# A two-helix minibinder on a MarR-type protein

The surface our binder covers is mostly helical, with stretches of nonpolar side chains bordered by charged and polar ones. It belongs to an HTH MarR-type domain-containing protein from unclassified Eubacteriales. Every structure and binding outcome here comes from computation, and none from measurement.

The target sequence: MIKESSTLNELLVKNFKDILRTEEKVLNNKEETKELSMNEIHTLEIIGIDGQQIMSDISRKLRITISTLSITISRLLKKGYIQKVKSDTDRRAIKICLTEKGIIAFKLHEQFHKEMIDAVMKELSIGEFEVIIGFLDRINKFFSNKYKLS

The starting binder, 66 residues long: MSKELAVHSLFFVEKSKSNLEEMEKETKDSKRKELIRAAISVAEGLIRLLEFEIDEIEEEEEEENQ

Backbone model:
């Protein structure tokens, strides 16, 4: 059981790596996004098309340190995808929002995700999803029981 | 699984779930709605699994900082 769970975790790791690599290759084929890393794209997603975000909120959502985020923010500023604006309520707080270039990149990435989901929904049957649900349910029950026993 | 991979995977699945929820609201056919709801259930299961992984990694980081 533990050995089988470890093997399954390795399978999930491989599949997510492959999916994310494919997503990155798709981004690299488009002029508007080809210079962006996955970290940079996810930062644009956290900021959002209508949002203004402070550094601490962005770093918390990305689950990285502010020092690590500062590097990504510096790159995005230099590339012209984001801009700094002053907070109306706290003059020491610097808010970050997307530029027009950032909005275009954000929308192209969002379109990719929507097209991918549409394609998956055309290929899979409810029976296939039910098998996956049953499998995930068994894994999640195992973790729930482990917490209760410990 | 690295924390970076787990977090990126979580973002991917959460975005996928959001898109499926939008798709469900726009879909009129009851059989297709049922299929979309099943896909949402898969996404929810993956999110729970990835959150377990991230929580476990963050606990290890906390121990190393002690």
């Amino acid at each position: 059981m533990i050995k089988e769970s470890s093997t399954l975790n390795e399978l999930l790791v491989k599949n997510f790596k492959d999916i994310l690599r494919t997503e990155e290759k798709v981004l690299n084929n488009k002029e508007e996004t080809k210079e962006l890393s996955m970290n940079e794209i996810h930062t644009l997603e956290i900021i959002g098309i209508d949002g203004q975000q402070i550094m601490s909120d962005i770093s918390r959502k990305l689950r990285i340190t502010i020092s690590t985020l500062s590097i990504t923010i510096s790159r995005l500023l230099k590339k012209g995808y984001i801009q700094k604006v002053k907070s109306d309520t706290d003059r020491r707080a610097i808010k970050i929002c997307l530029t027009e270039k950032g909005i275009i990149a954000f929308k192209l990435h969002e379109q990719f995700h929507k097209e991918m989901i549409d394609a998956v929904m055309k290929e899979l049957s409810i029976g296939e999803f039910e098998v996956i649900i049953g499998f995930l349910d068994r894994i999640n029950k195992f973790f729930s029981n482990k917490y209760k026993l410990s | 699984m690295s924390k970076e991979l787990a977090v990126h995977s979580l973002f991917f699945v959460e975005k996928s779930k959001s898109n499926l929820e939008e798709m469900e609201k726009e879909t009129k056919d009851s059989k297709r709605k049922e299929l979309i709801r099943a896909a949402i259930s898969v996404a929810e299961g993956l999110i729970r699994l990835l959150e377990f992984e991230i929580d476990e990694i963050e606990e290890e980081e906390e121990e190393e900082n002690q």

Each step mutates the baseline, meaning the best design so far, and is compared with it. Positions always refer to the binder.

## L to K at position 35

The predicted effect on binding is favorable. On our second helix, leucine rests against target M121, S125, I126 and F129. Lysine keeps all four contacts and adds hydrogen bonds to the backbone of target M121 and L124. Its long carbon chain probably stands in for leucine while its amine reaches the backbone oxygens. This becomes the baseline.

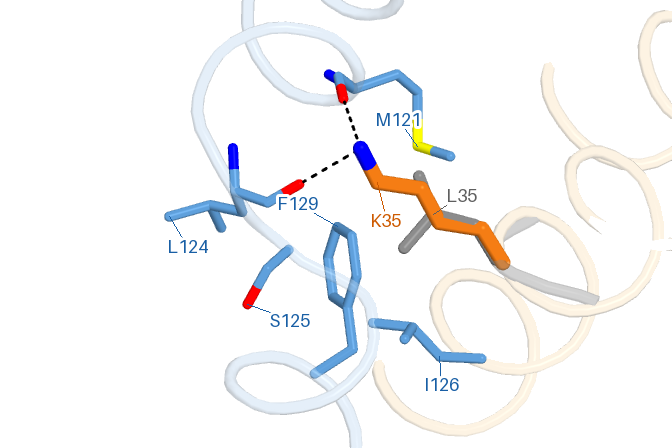
Position 35, with the old leucine in gray, the new lysine in orange, and target M121, L124, S125, I126 and F129 in blue. The close-ups each come from a single predicted structure, whose polar contacts are dashed; the text goes by what most predictions agree on, which may be fewer bonds.

## A to G at position 38, F to Y at position 52, I to V at position 54

Modelled with the target, this variant seems a weaker binder. Tyrosine gains a hydrogen bond to target Y147, and valine still meets target R63, but glycine gives up alanine's contact with target F129. Glycine also tends to destabilize helices, so it is a plausible cause, though untested alone. We keep the baseline.

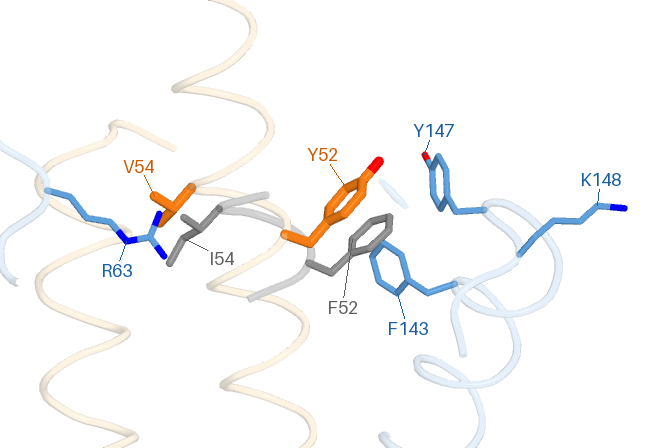
Y at 52 and V at 54, with target R63, F143 and Y147.

## F to Y at position 11, V to E at position 42

For predicted binding, this pair is severely detrimental. The complex can no longer be modelled reliably, so we have only the old contacts. Phenylalanine lies against target H42 and L62, and valine against target F129, I132 and I133. Burying a charge in that greasy patch is likely costly, though tyrosine may contribute. Both are dropped.

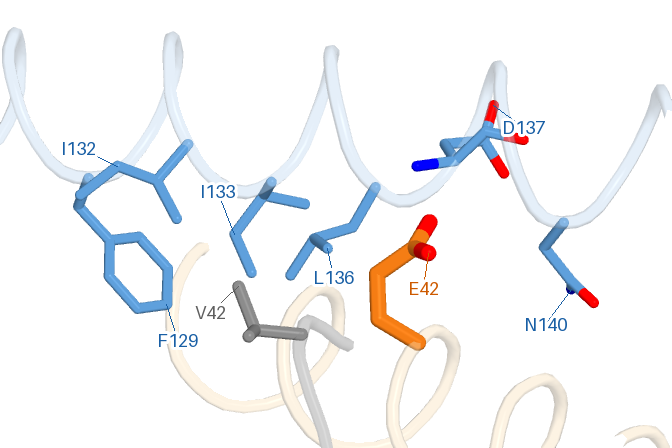
V to E at position 42, with target F129, I132, I133 and L136.

## S to D at position 16, K to Y at position 31

Set against the baseline, this variant is predicted to bind about equally well. Aspartate keeps serine's contact with target I117 and hydrogen-bonds to target H113. Tyrosine reaches target I126, where lysine had no lasting partner. Losses elsewhere, including the salt bridge from binder E22 to target K114, may offset these gains. The baseline stands.

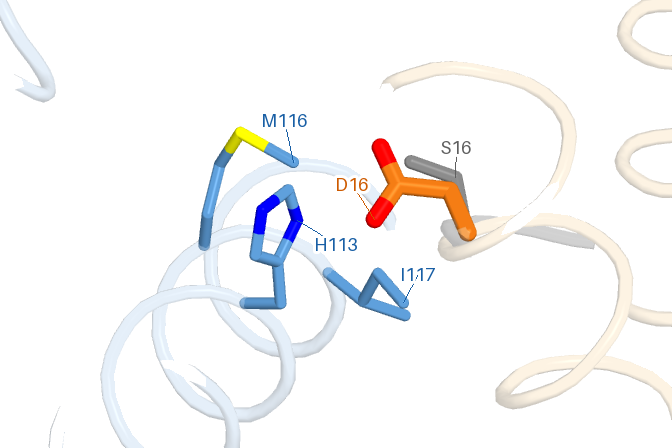
S to D at position 16, with target H113, M116 and I117.

## K to L at position 15, S to D at position 16

Put simply, these mutations are predicted to make the binder stick more tightly. On our first helix, leucine gives up lysine's salt bridges to target E45 and E110 but still lies against E45 and H113. Aspartate again bonds to H113. Since aspartate brought no net gain in the previous step, leucine may matter more, although neither is isolated. We carry both forward.

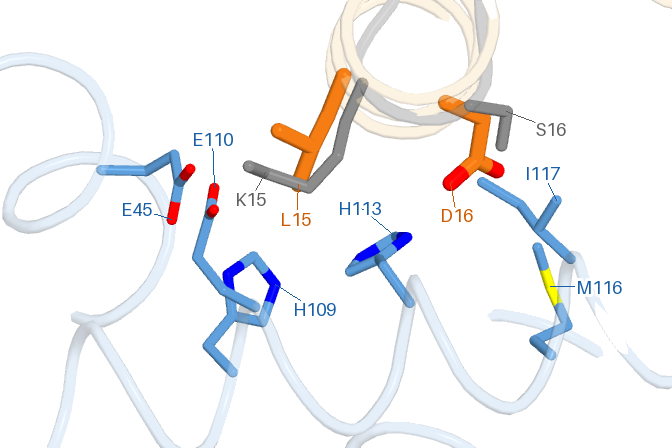
L at 15 and D at 16, with target E45, E110, H113 and I117.

## A to L at position 38

Here the modelled interaction is preserved. Alanine touches only target F129, while leucine also reaches I126, E130 and I133. There is evidently room, but covering more surface brings no clear benefit, so alanine stays.

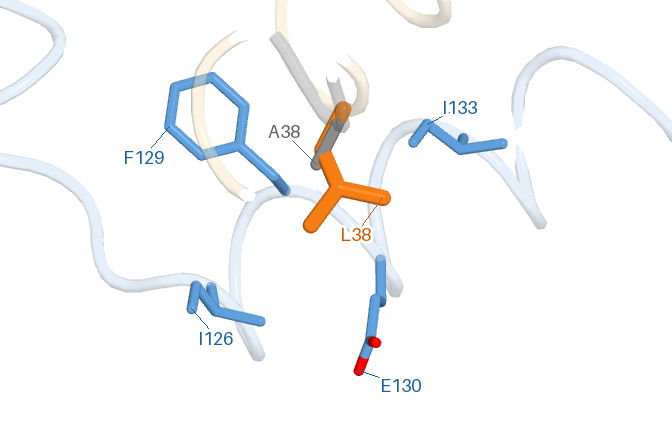
A to L at position 38, with target I126, F129, E130 and I133.

## H to F at position 8, I to R at position 54

The computed effect is strongly unfavorable, and no trustworthy complex emerges. Histidine sits among target M38, N39 and H42, making a hydrogen bond to H42 that phenylalanine cannot. Isoleucine just grazes target R63, so arginine there could bring two positive charges together. We cannot separate these explanations, and we keep neither mutation.

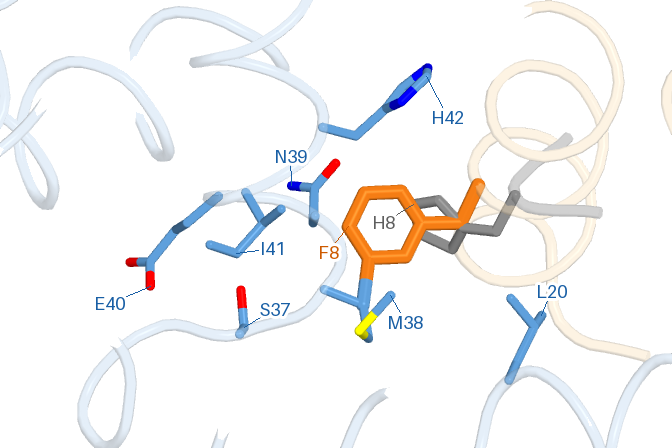
H to F at position 8, with target M38, N39 and H42.

## N to L at position 19, L to E at position 46

In the modelled complex, this variant looks like a much weaker binder. Leucine at 19 extends asparagine's contact with target I117 to H113 and K114. Glutamate at 46, however, loses leucine's hold on target L136 and only brushes N140. A charge in this nonpolar site is the likelier culprit. The baseline is unchanged.

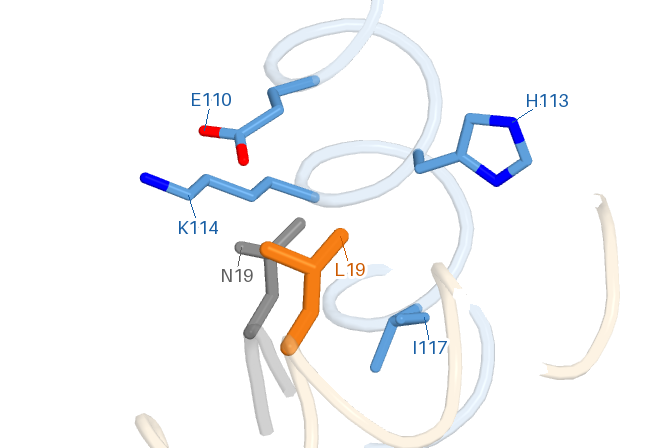
N to L at position 19, with target H113, K114 and I117.

## L to K at position 15, S to A at position 41

For binding, these mutations are predicted to be detrimental. Lysine recovers its salt bridges to target E45 and E110, while alanine, like serine, touches target I133. This again suggests that leucine suits position 15, perhaps because pairing charges does not repay the cost of removing their water. Alanine could share the responsibility, and both are discarded.

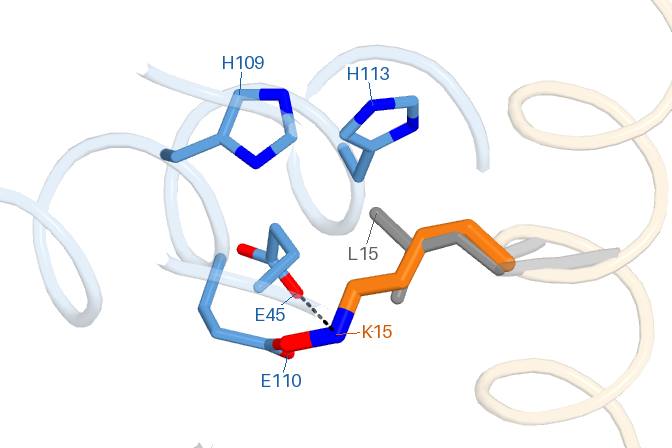
L to K at position 15, with target E45, E110 and H113.

## S to T at position 2

Compared with the baseline, this is an equivalent binder in the model. The position lies in the loop before our first helix, and neither residue makes lasting contact with the target. Serine stays.

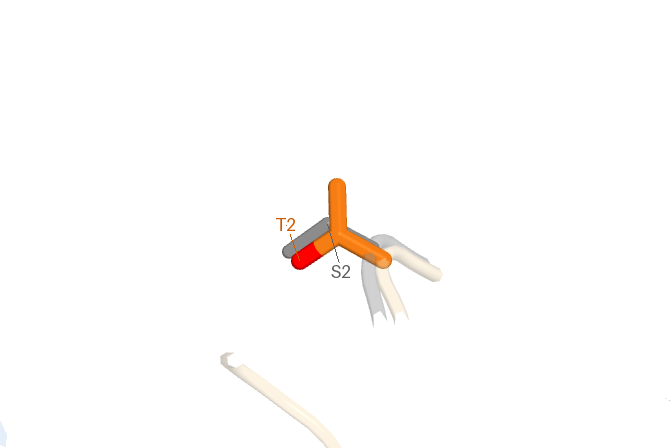
S to T at position 2, with no target residue near enough to draw.

## H to Y at position 8, E to K at position 34

This variant is expected to stick much as before. Tyrosine stays against target N39 and H42, with its hydrogen bond going to N39 instead of H42. Lysine keeps glutamate's contact with target I126 and removes a like-charge pairing with target E130. So an aromatic ring can fit at 8, which turns suspicion toward the earlier arginine at 54. We adopt neither mutation.

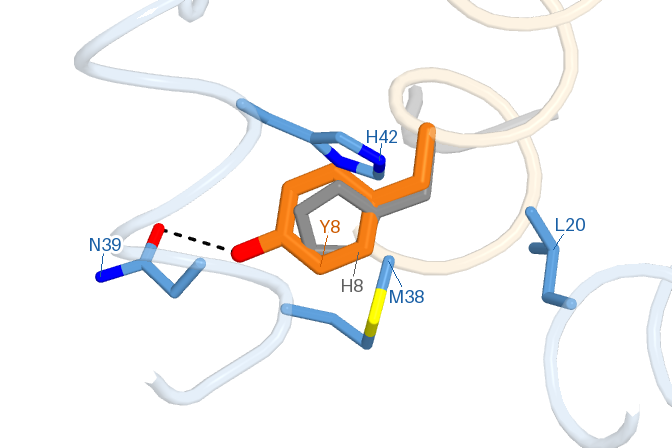
H to Y at position 8, with target M38, N39 and H42.

## F to L at position 11, S to K at position 18, N to I at position 19

With these mutations, the predicted interaction is strengthened. Leucine keeps only target I46 of phenylalanine's partners, leaving H42 and E45. Lysine forms a salt bridge to target E110, where serine had no steady contact. Isoleucine spreads beyond target I117 to H113 and K114. Binder K3 and V7 also gain contacts with target R63 and L62, respectively. The credit belongs to the set, and all three enter the baseline.

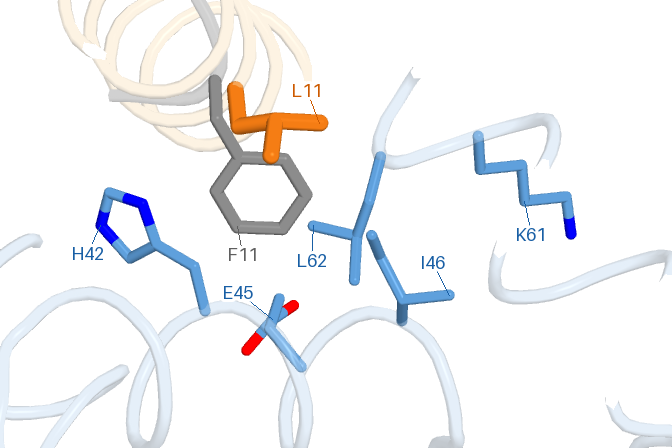
F to L at position 11, with target H42, E45, I46 and L62.

## H to N at position 8

We see no real effect on predicted binding. The smaller asparagine keeps a hydrogen bond to target H42 but lets go of M38 and N39, so those contacts appear dispensable. Histidine remains.

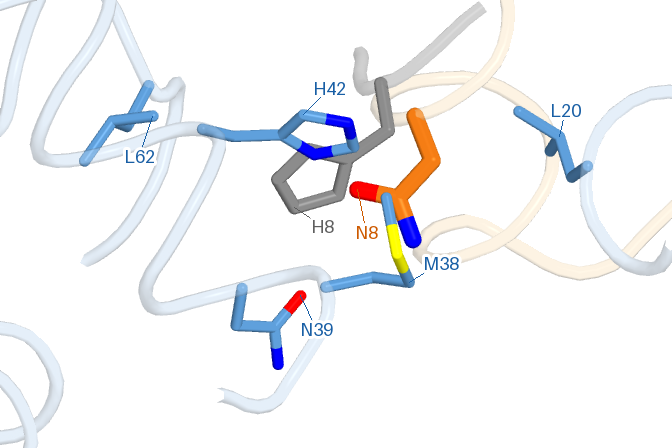
H to N at position 8, with target M38, N39 and H42.

## I to M at position 19

Modelled on the target, this variant seems no different as a binder. Methionine keeps target K114 and trades H113 and I117 for E110, while binder E22 and R32 gain salt bridges. The site seems to accept either nonpolar shape, and we retain isoleucine.

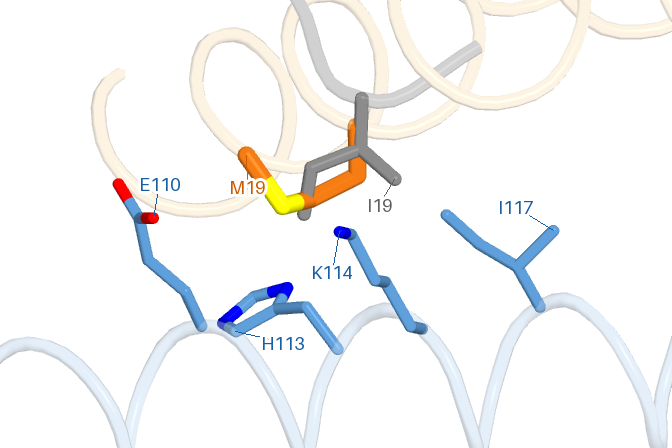
I to M at position 19, with target E110, H113, K114 and I117.

## M to Y at position 1, I to S at position 19, L to W at position 50

For computed binding, this combination is highly detrimental. Tyrosine keeps target V13 but loses L12. Serine scarcely reaches target H113, K114 and I117, which isoleucine covered. Tryptophan spreads from target F16 onto L12 and V13. Lost packing at 19 or crowding at 50 could each be responsible, and we keep none of them.

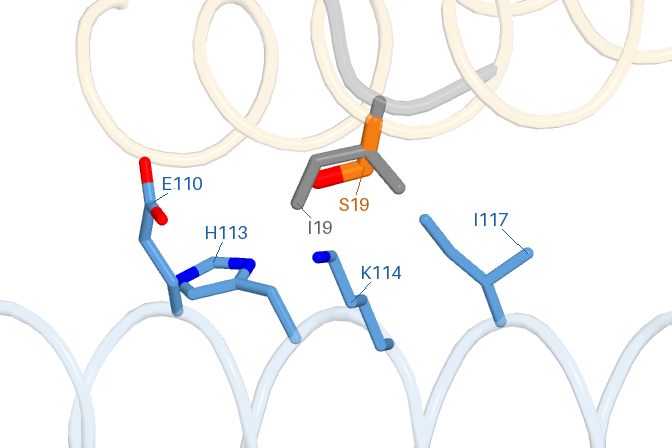
I to S at position 19, with target H113, K114 and I117.

## H to N at position 8, M to K at position 23

Beside the baseline, this variant is a comparable binder by prediction. Asparagine keeps histidine's hydrogen bonds to target N39 and H42. Lysine exchanges methionine's packing on target I117 for a salt bridge to D118, apparently an even trade. The baseline holds.

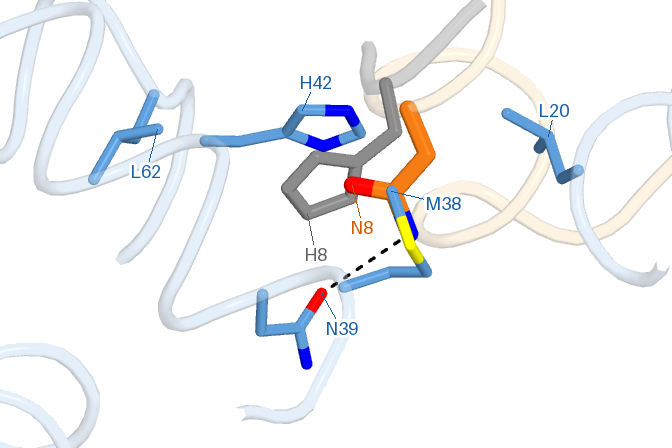
H to N at position 8, with target M38, N39 and H42.

## H to N at position 8, A to L at position 38, R to Q at position 48

In short, the modelled grip is about the same. Asparagine now only leans on target H42, and leucine again widens the contact around target F129. Glutamine gives up arginine's salt bridge to target D137 and touches N140, suggesting that the bridge is not essential. None is carried forward.

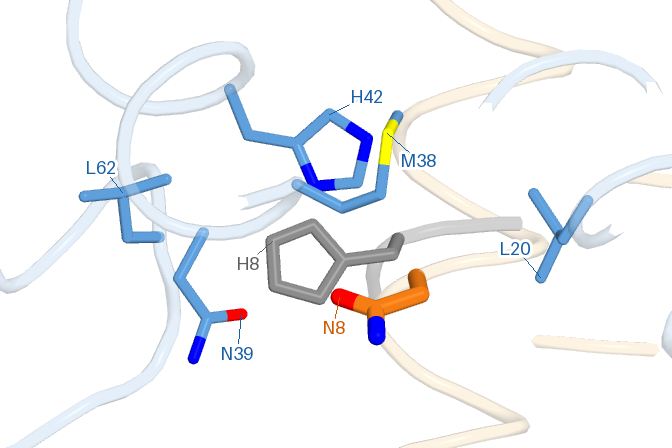
H to N at position 8, with target N39, H42 and L62.

## H to I at position 8

In this variant, the predicted interaction is maintained. Isoleucine loses histidine's hydrogen bonds to target N39 and H42 and nestles against target L20, M38 and H42. Packing seems able to replace those bonds, so their loss alone is unlikely to explain the earlier result with phenylalanine. We stay with the baseline.

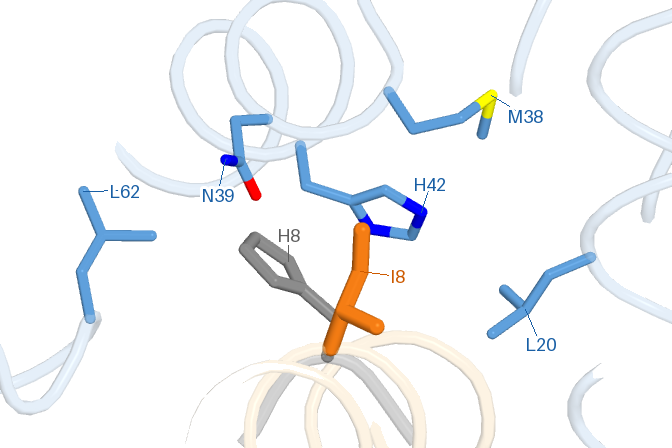
H to I at position 8, with target L20, M38 and H42.

## What this target wants from a binder

The best design carries six mutations, giving L11, L15, D16, K18, I19 and K35. It is predicted to bind far better than the start, with a confidently modelled interface.

Its sequence: MSKELAVHSLLFVELDKKILEEMEKETKDSKRKEKIRAAISVAEGLIRLLEFEIDEIEEEEEEENQ

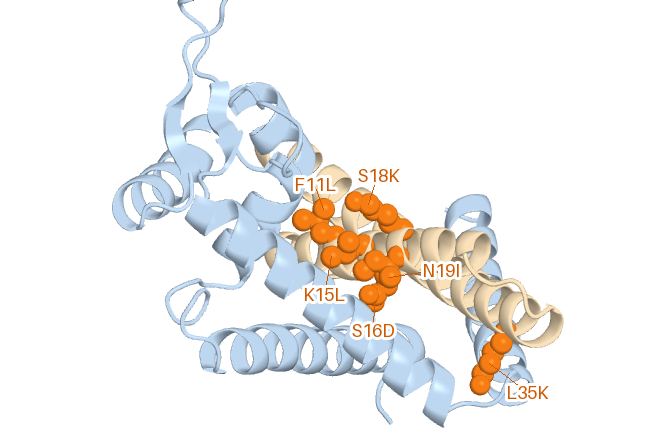
The final complex, with the target in pale blue, the binder in pale orange, and side chains that differ from the start as orange spheres.

The predictions favor a nonpolar core on both helices. On the first, binder F12, never varied here, lies against target F112, H113 and M116. Around it they favor leucine at 11 and 15, and isoleucine or methionine at 19. On the second, binder V42 and L46 cover target I132, I133 and L136, with L49 and L50 extending the packing.

Polar groups fit where they have partners. The clearest case is lysine at 35, reaching the target backbone. Aspartate at 16 meets target H113 and lysine at 18 meets target E110, though both arrive with other mutations. Position 8 accepts several chemistries, and 38 takes alanine or leucine.

The predictions argue most against glutamate at 42 or 46 and arginine at 54, and also caution against glycine at 38, serine at 19 and tryptophan at 50, all inferred from combined mutations. Overall, they favor keeping the nonpolar patches covered and placing charges at their edges.